The starting design is a 73-residue helical minibinder that lies against a transcriptional repressor from the Terrabacteria group, mostly on the target's loops.

Target sequence: MQRRNTKQRTLVLDAVRSRNDHPTAEDIYLDVRRQDDKISRATVYRNLRLLEDTHAITCVKAPGGDRFDLRLDAHAHVVCTECGAVIDATLPYDESADDAVATGTGYTVTGHSTIFTGICPNCQRTGNPEQ

Starting binder: SEEERERLYRELMRDPEARREGRRLAEERGYEEPLGILYWLMQRAKKRGDYEAYKAVRRIFYEKLEEWRRRQQ

In silico complex, binder last:
Amino acid sequence: MQRRNTKQRTLVLDAVRSRNDHPTAEDIYLDVRRQDDKISRATVYRNLRLLEDTHAITCVKAPGGDRFDLRLDAHAHVVCTECGAVIDATLPYDESADDAVATGTGYTVTGHSTIFTGICPNCQRTGNPEQ
Amino acid sequence: SEEERERLYRELMRDPEARREGRRLAEERGYEEPLGILYWLMQRAKKRGDYEAYKAVRRIFYEKLEEWRRRQQ
Repeated sequence: MQRRNTKQRTLVLDAVRSRNDHPTAEDIYLDVRRQDDKISRATVYRNLRLLEDTHAITCVKAPGGDRFDLRLDAHAHVVCTECGAVIDATLPYDESADDAVATGTGYTVTGHSTIFTGICPNCQRTGNPEQ
Repeated sequence: SEEERERLYRELMRDPEARREGRRLAEERGYEEPLGILYWLMQRAKKRGDYEAYKAVRRIFYEKLEEWRRRQQ
């Protein structure tokens, strides 16, 4: 029945909306499971895909797997290579990069996204967070 | 120019389908309605292959997004 699927989709959307730390699909599954302890990973992943297809959320392709975001605009991210944490970078969108690539390749360039890699402040302090 | 972008912006805000669909997007993602309208129009232009319109609307989108973010802070 469509109402049960809508309830599950709403739980998944609300889980993404309640966070600002670029959660993985697994993070979302664990959050939703606290509210519906019988929901499967497959159901959560399917709903994430449906929400992406309808533009309700955005998928960030990052090292270590897909992350999810509510921002409409293309923007840059920083990924910690030690712990996998992702944050927004505070760079304005650089339209001139699109133009330069279009000139150099002959492509019509419709956009870009940027992933920086680094070590987050927490991992810098601990030196070995896996201890 | 800035004047031309403001004229285009006012025109874009009058599109009935964009208003309906953009409101939905804005509500779902926590944005003010004009940003949802602009985003939806960007995607429509790109889907139609109208890349000049896409880039023009995208520029307005980023201007209004920066304005909205300043109001939030």

From binder helix 2, Arg29 hydrogen-bonds to the target's backbone around His55 and Arg71. Binder Tyr31, Tyr39 and Phe61 gather around target Leu72. Along binder helix 4, Tyr51 and Tyr54 rest on target Thr110, while Arg58 and Arg69 pair with acidic target side chains. All structures and outcomes here are computed, from predictions assessed at the interface, rather than measured. Each mutant is a binder variant compared with the parent sequence, the best design so far.

The first mutant, E27K/R58H, sends computed binding sharply down. Glu27 in binder helix 2 only grazes target Arg17, but binder Arg58 forms salt bridges with target Glu95 and Asp98 and hydrogen bonds to Tyr93 and the Thr110 backbone. A shorter, mostly neutral histidine probably cannot do the same, although the mutations are not separated and the mutant has no reliable pose.

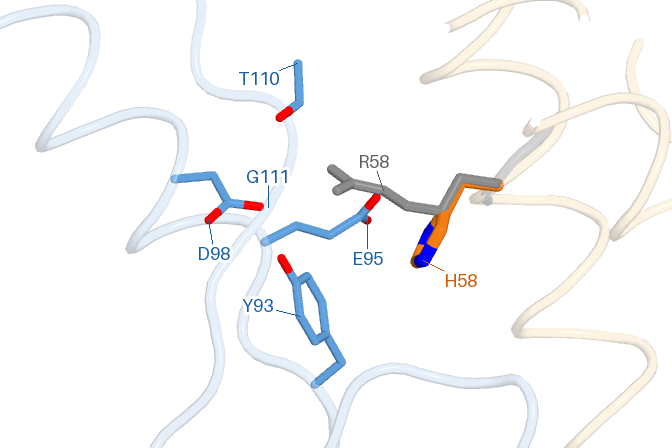
R58H is overlaid on the parent pose near target Tyr93, Glu95 and Asp98, with the old side chain gray, the new one orange and target residues blue. Dashes in these pictures mark polar contacts in a single prediction; a bond that most other predictions lack is treated as absent in the text.

With R24L/L25M, computed binding stays about level. In helix 2, position 24 gives up a faint touch on target Thr54, and position 25 shifts from target His55 to Leu72. Binder Arg59 also gains a salt bridge with target Glu95. The changes may balance out, and the parent sequence is kept.

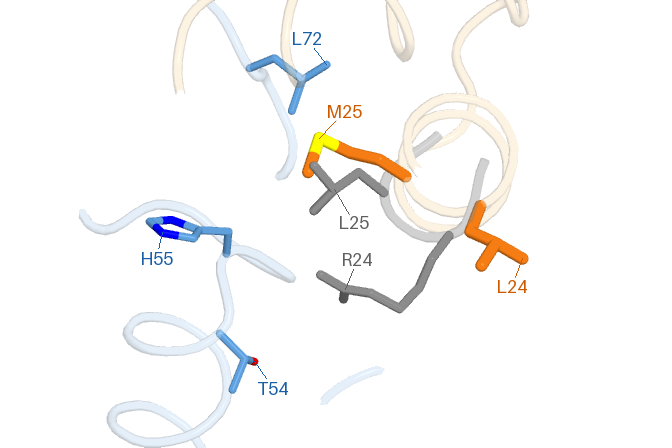
R24L/L25M is shown with target Thr54, His55 and Leu72.

F61Y is disfavored by the calculation. Binder Phe61, in helix 4, lies against target Leu72 and Asp73, and adding a hydroxyl leaves the binder's placement uncertain. The site may lack room or a hydrogen-bond partner for that group.

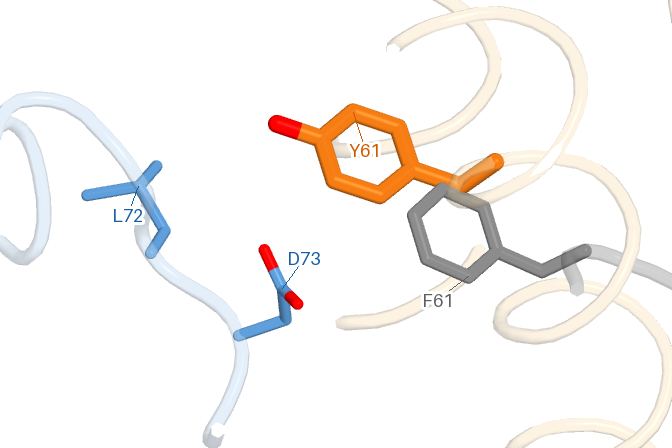
F61Y is shown beside target Leu72 and Asp73.

E27L/R29Y is less likely to bind, by the model, and no dependable complex emerges. Binder Glu27 is peripheral, whereas Arg29 bonds to target Thr58 and the backbone of His55, Ala56, Ile57 and Arg71. Tyrosine cannot match arginine's spread of hydrogen-bond donors, making R29Y the likelier cause.

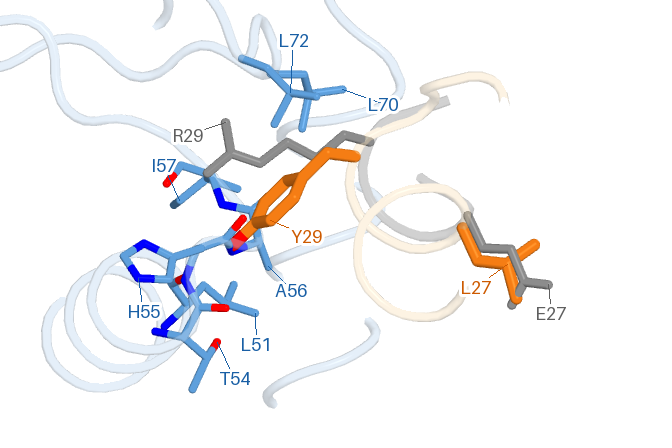
E27L/R29Y is overlaid on the parent pose near target His55, Ala56, Ile57 and Leu72.

The calculation strongly disfavors Y54N/L65E, both in helix 4. Binder Tyr54 covers target Thr110 and bonds to its backbone, and binder Leu65 leans on target Asp73. Asparagine may fall short and glutamate may repel the aspartate, but there is no trustworthy pose to confirm either idea.

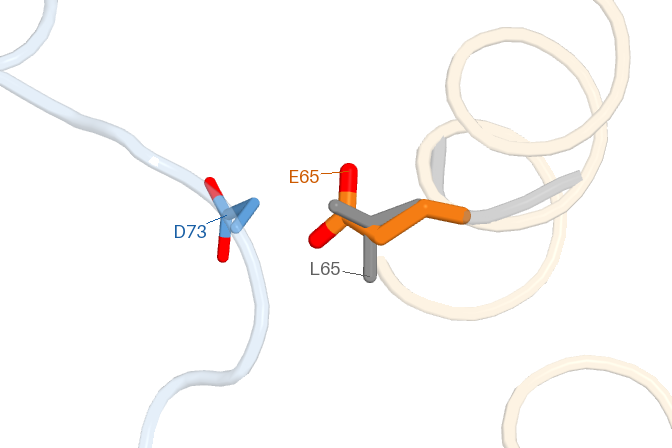
L65E is overlaid on the parent pose beside target Asp73.

Y62R raises computed binding. The tyrosine in helix 4 touches target Asp73 and Tyr93 and bonds to the Ala74 backbone. Arginine keeps the Tyr93 contact and lies along target Glu95 in a salt bridge, suggesting that positive charge suits this acidic patch. Elsewhere, binder Glu28 gains a salt bridge with target Arg9, and binder Arg58 loses its bond to target Thr110. This mutant becomes the parent sequence.

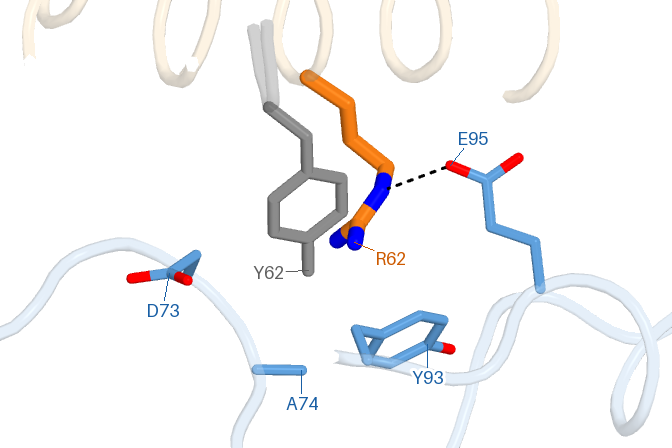
Y62R is shown with target Asp73, Ala74, Tyr93 and Glu95.

Computed binding falls steeply with R29A/Y31Q. Alanine removes the side chain that ties binder position 29 to the target's backbone. In the adjoining binder loop, glutamine replaces a tyrosine that rests on target Leu72 and bonds to its backbone. Either loss could explain why the model cannot settle on a placement.

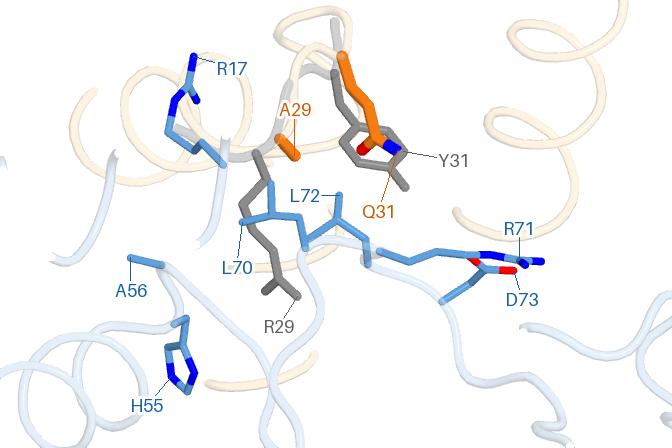
R29A/Y31Q is overlaid on the parent pose near target His55, Ala56, Arg71 and Leu72.

R62N makes the design less likely to bind, by the model, and its pose is uncertain. Neutral asparagine cannot form arginine's salt bridge with target Glu95 and is probably too short to keep its packing against target Tyr93.

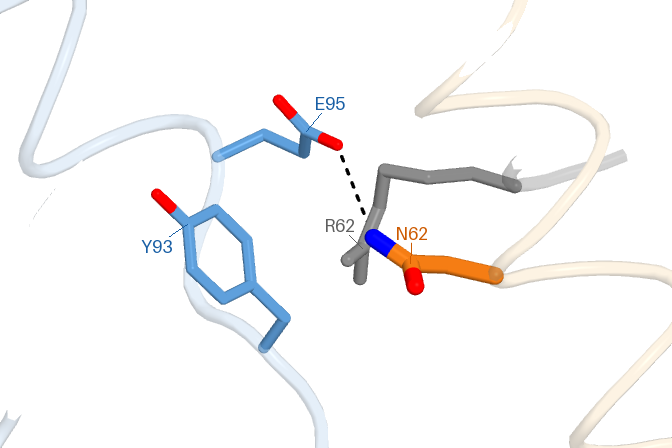
R62N is shown with target Tyr93 and Glu95.

With Q43D, computed binding goes down. Both side chains at this helix 3 position touch target His55, so the local contact does not explain the result. Farther away, binder Glu28 loses its salt bridge with target Arg9, and binder Arg58 trades its hydrogen bond to target Tyr93 for one to the Thr110 backbone.

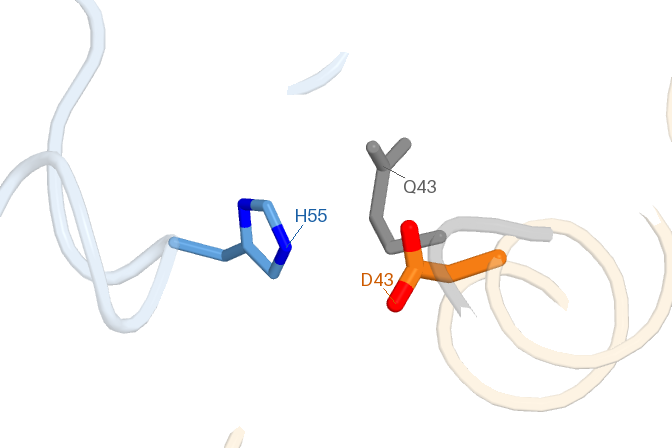
Q43D is shown beside target His55.

The calculation disfavors R62T and finds no reliable arrangement for it. Like asparagine, threonine lacks the length and charge that arginine presents to target Tyr93 and Glu95. Its branching near the backbone may also suit the helix poorly.

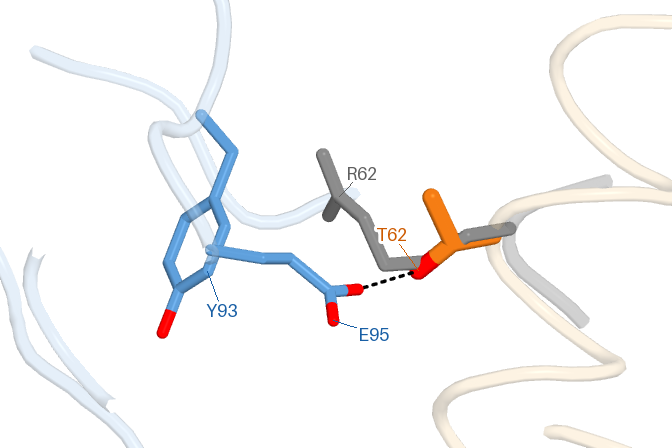
R62T is shown with target Tyr93 and Glu95.

L65Y is much less likely to bind, by the model. Leucine sits against target Asp73, whereas the tyrosine mutant cannot be placed with confidence. A plausible reading is that the larger ring crowds this part of the interface.

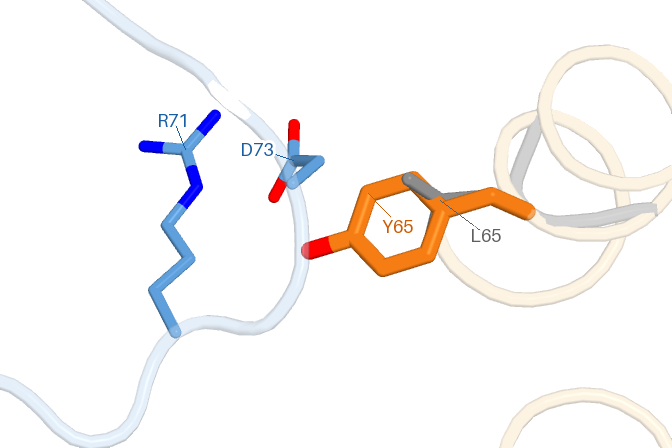
L65Y is overlaid on the parent pose near target Arg71 and Asp73.

R29L/R62K brings a large drop in computed binding, with no dependable pose. Lysine retains the charge that faced target Glu95, but leucine can make none of the side-chain hydrogen bonds of binder Arg29. Every mutant lacking Arg29 has fared poorly, which points to that residue, though each also carries another mutation.

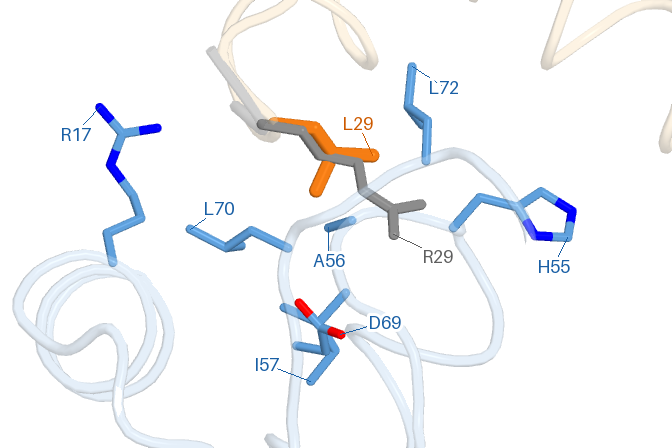
R29L is overlaid on the parent pose near target His55, Ala56, Ile57, Leu70 and Leu72.

R58E is strongly disfavored by the calculation. In the parent sequence, Arg58 contacts and hydrogen-bonds to target Tyr93 and pairs with target Asp98. The mutant's placement is unresolved, but reversing the charge probably turns attraction into repulsion. This single mutation supports the earlier suspicion about R58H.

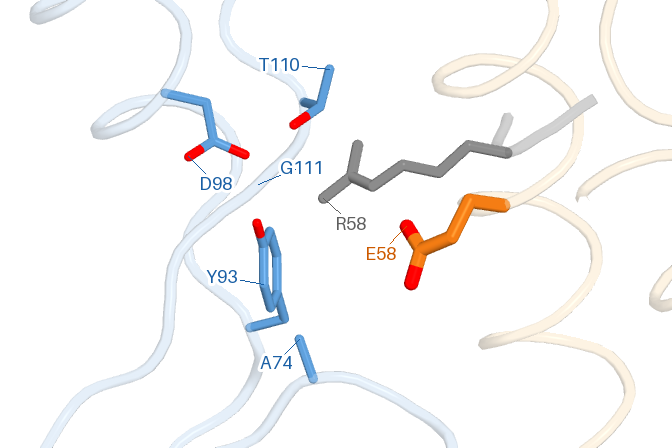
R58E is shown with target Tyr93, Asp98 and Thr110.

With L25I/E28I, computed binding goes up sharply. In helix 2, Ile25 touches target His55 as leucine did. Binder Ile28 gives up the salt bridge to target Arg9, keeps its contact with target Leu13 and its own backbone's bond to target Arg17, and adds packing against target Ala56. A nonpolar side chain seems to suit the leucine and alanine better than a charged one, though neither mutation is tested alone. Both join Y62R in the parent sequence.

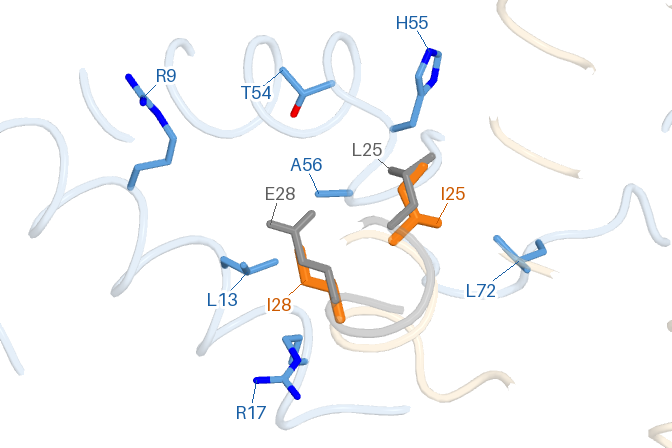
L25I/E28I is shown with target Arg9, Leu13, Arg17, His55 and Ala56.

K46R/L65E lowers computed binding. In binder helix 3, Lys46 lies on target Thr110, whereas arginine finds no lasting partner. Binder Glu65 still touches target Asp73 but brings negative charges together. The lost packing and the repulsion may both contribute.

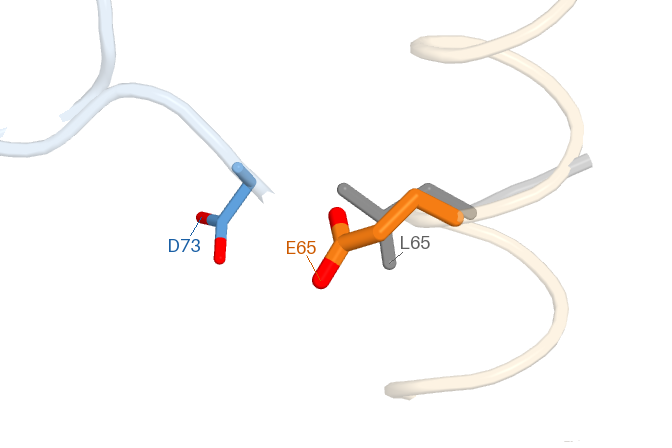
L65E is shown beside target Asp73.

L35E is about as likely to bind as the parent sequence, by the model, and is not carried forward. Either side chain at this helix 3 position only brushes target Leu72, which may explain the tolerance. Binder Arg29 loses its bonds to the backbone of target Ala56 and Ile57 at no evident cost.

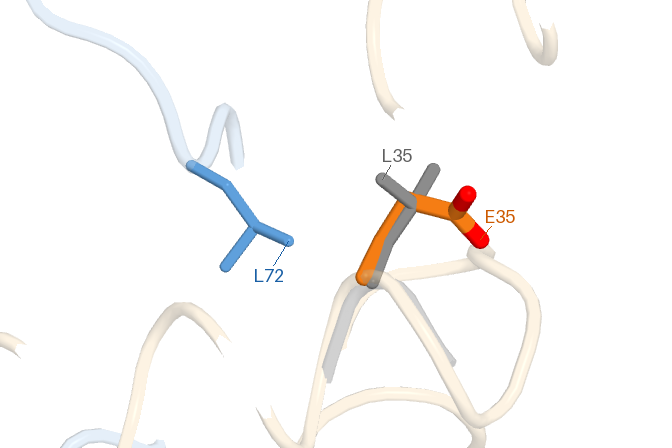
L35E is shown beside target Leu72.

F61N/R69E is disfavored by the calculation. Binder Asn61 bonds to the backbone of target Leu72 but gives up the ring's packing. Binder Glu69 has no stable contact, where arginine paired with target Asp73 despite the nearby positive charge of target Arg71. Binder Tyr31 and Tyr54 also lose hydrogen bonds to the target's backbone, and Lys46 leaves target Thr110. New contacts from binder Tyr39 to target Thr58 and binder Trp40 to target His55 apparently do not compensate, and the cost cannot be assigned to either mutation alone.

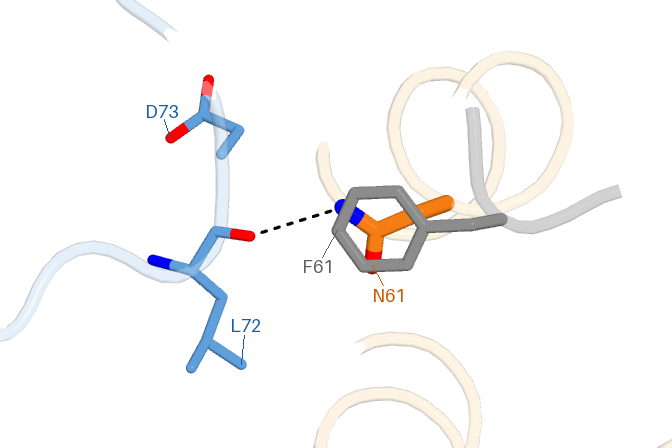
F61N is shown with target Leu72 and Asp73.

The best design overall is L25I/E28I/Y62R, with a confidently predicted interface and computed binding far above that of the starting design.

Final binder: SEEERERLYRELMRDPEARREGRRIAEIRGYEEPLGILYWLMQRAKKRGDYEAYKAVRRIFREKLEEWRRRQQ

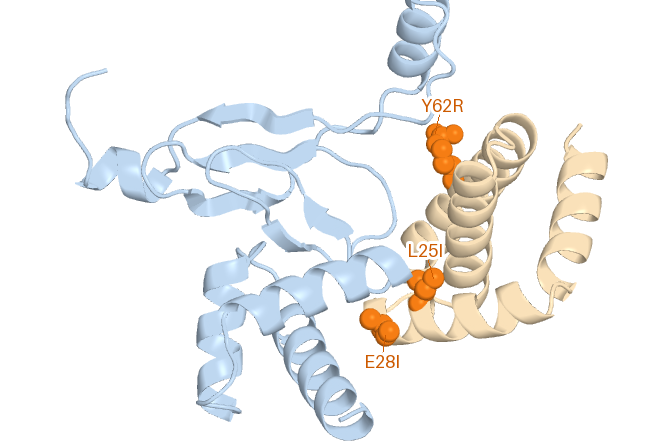
The final complex shows the target in pale blue and the binder in pale orange, with side chains that differ from the start as orange spheres.

Against this target, the predictions favor arginine at binder positions 58 and 62, facing the acidic patch of target Glu95 and Asp98. They also appear to favor binder Arg29 as a hydrogen-bond donor to the target's loop backbone, although that evidence comes from double mutants. Nearby, they prefer isoleucines at binder positions 25 and 28, taken together, against target His55, Leu13 and Ala56.

The best models keep binder Tyr31, Tyr39 and Phe61 around target Leu72, binder Leu65 and Arg69 at target Asp73, and binder Lys46, Tyr51 and Tyr54 on target Thr110. In the binder, the calculations argue against acidic residues at 43, 58 and probably 65, short neutral residues at 62, and tyrosine at 61 or 65.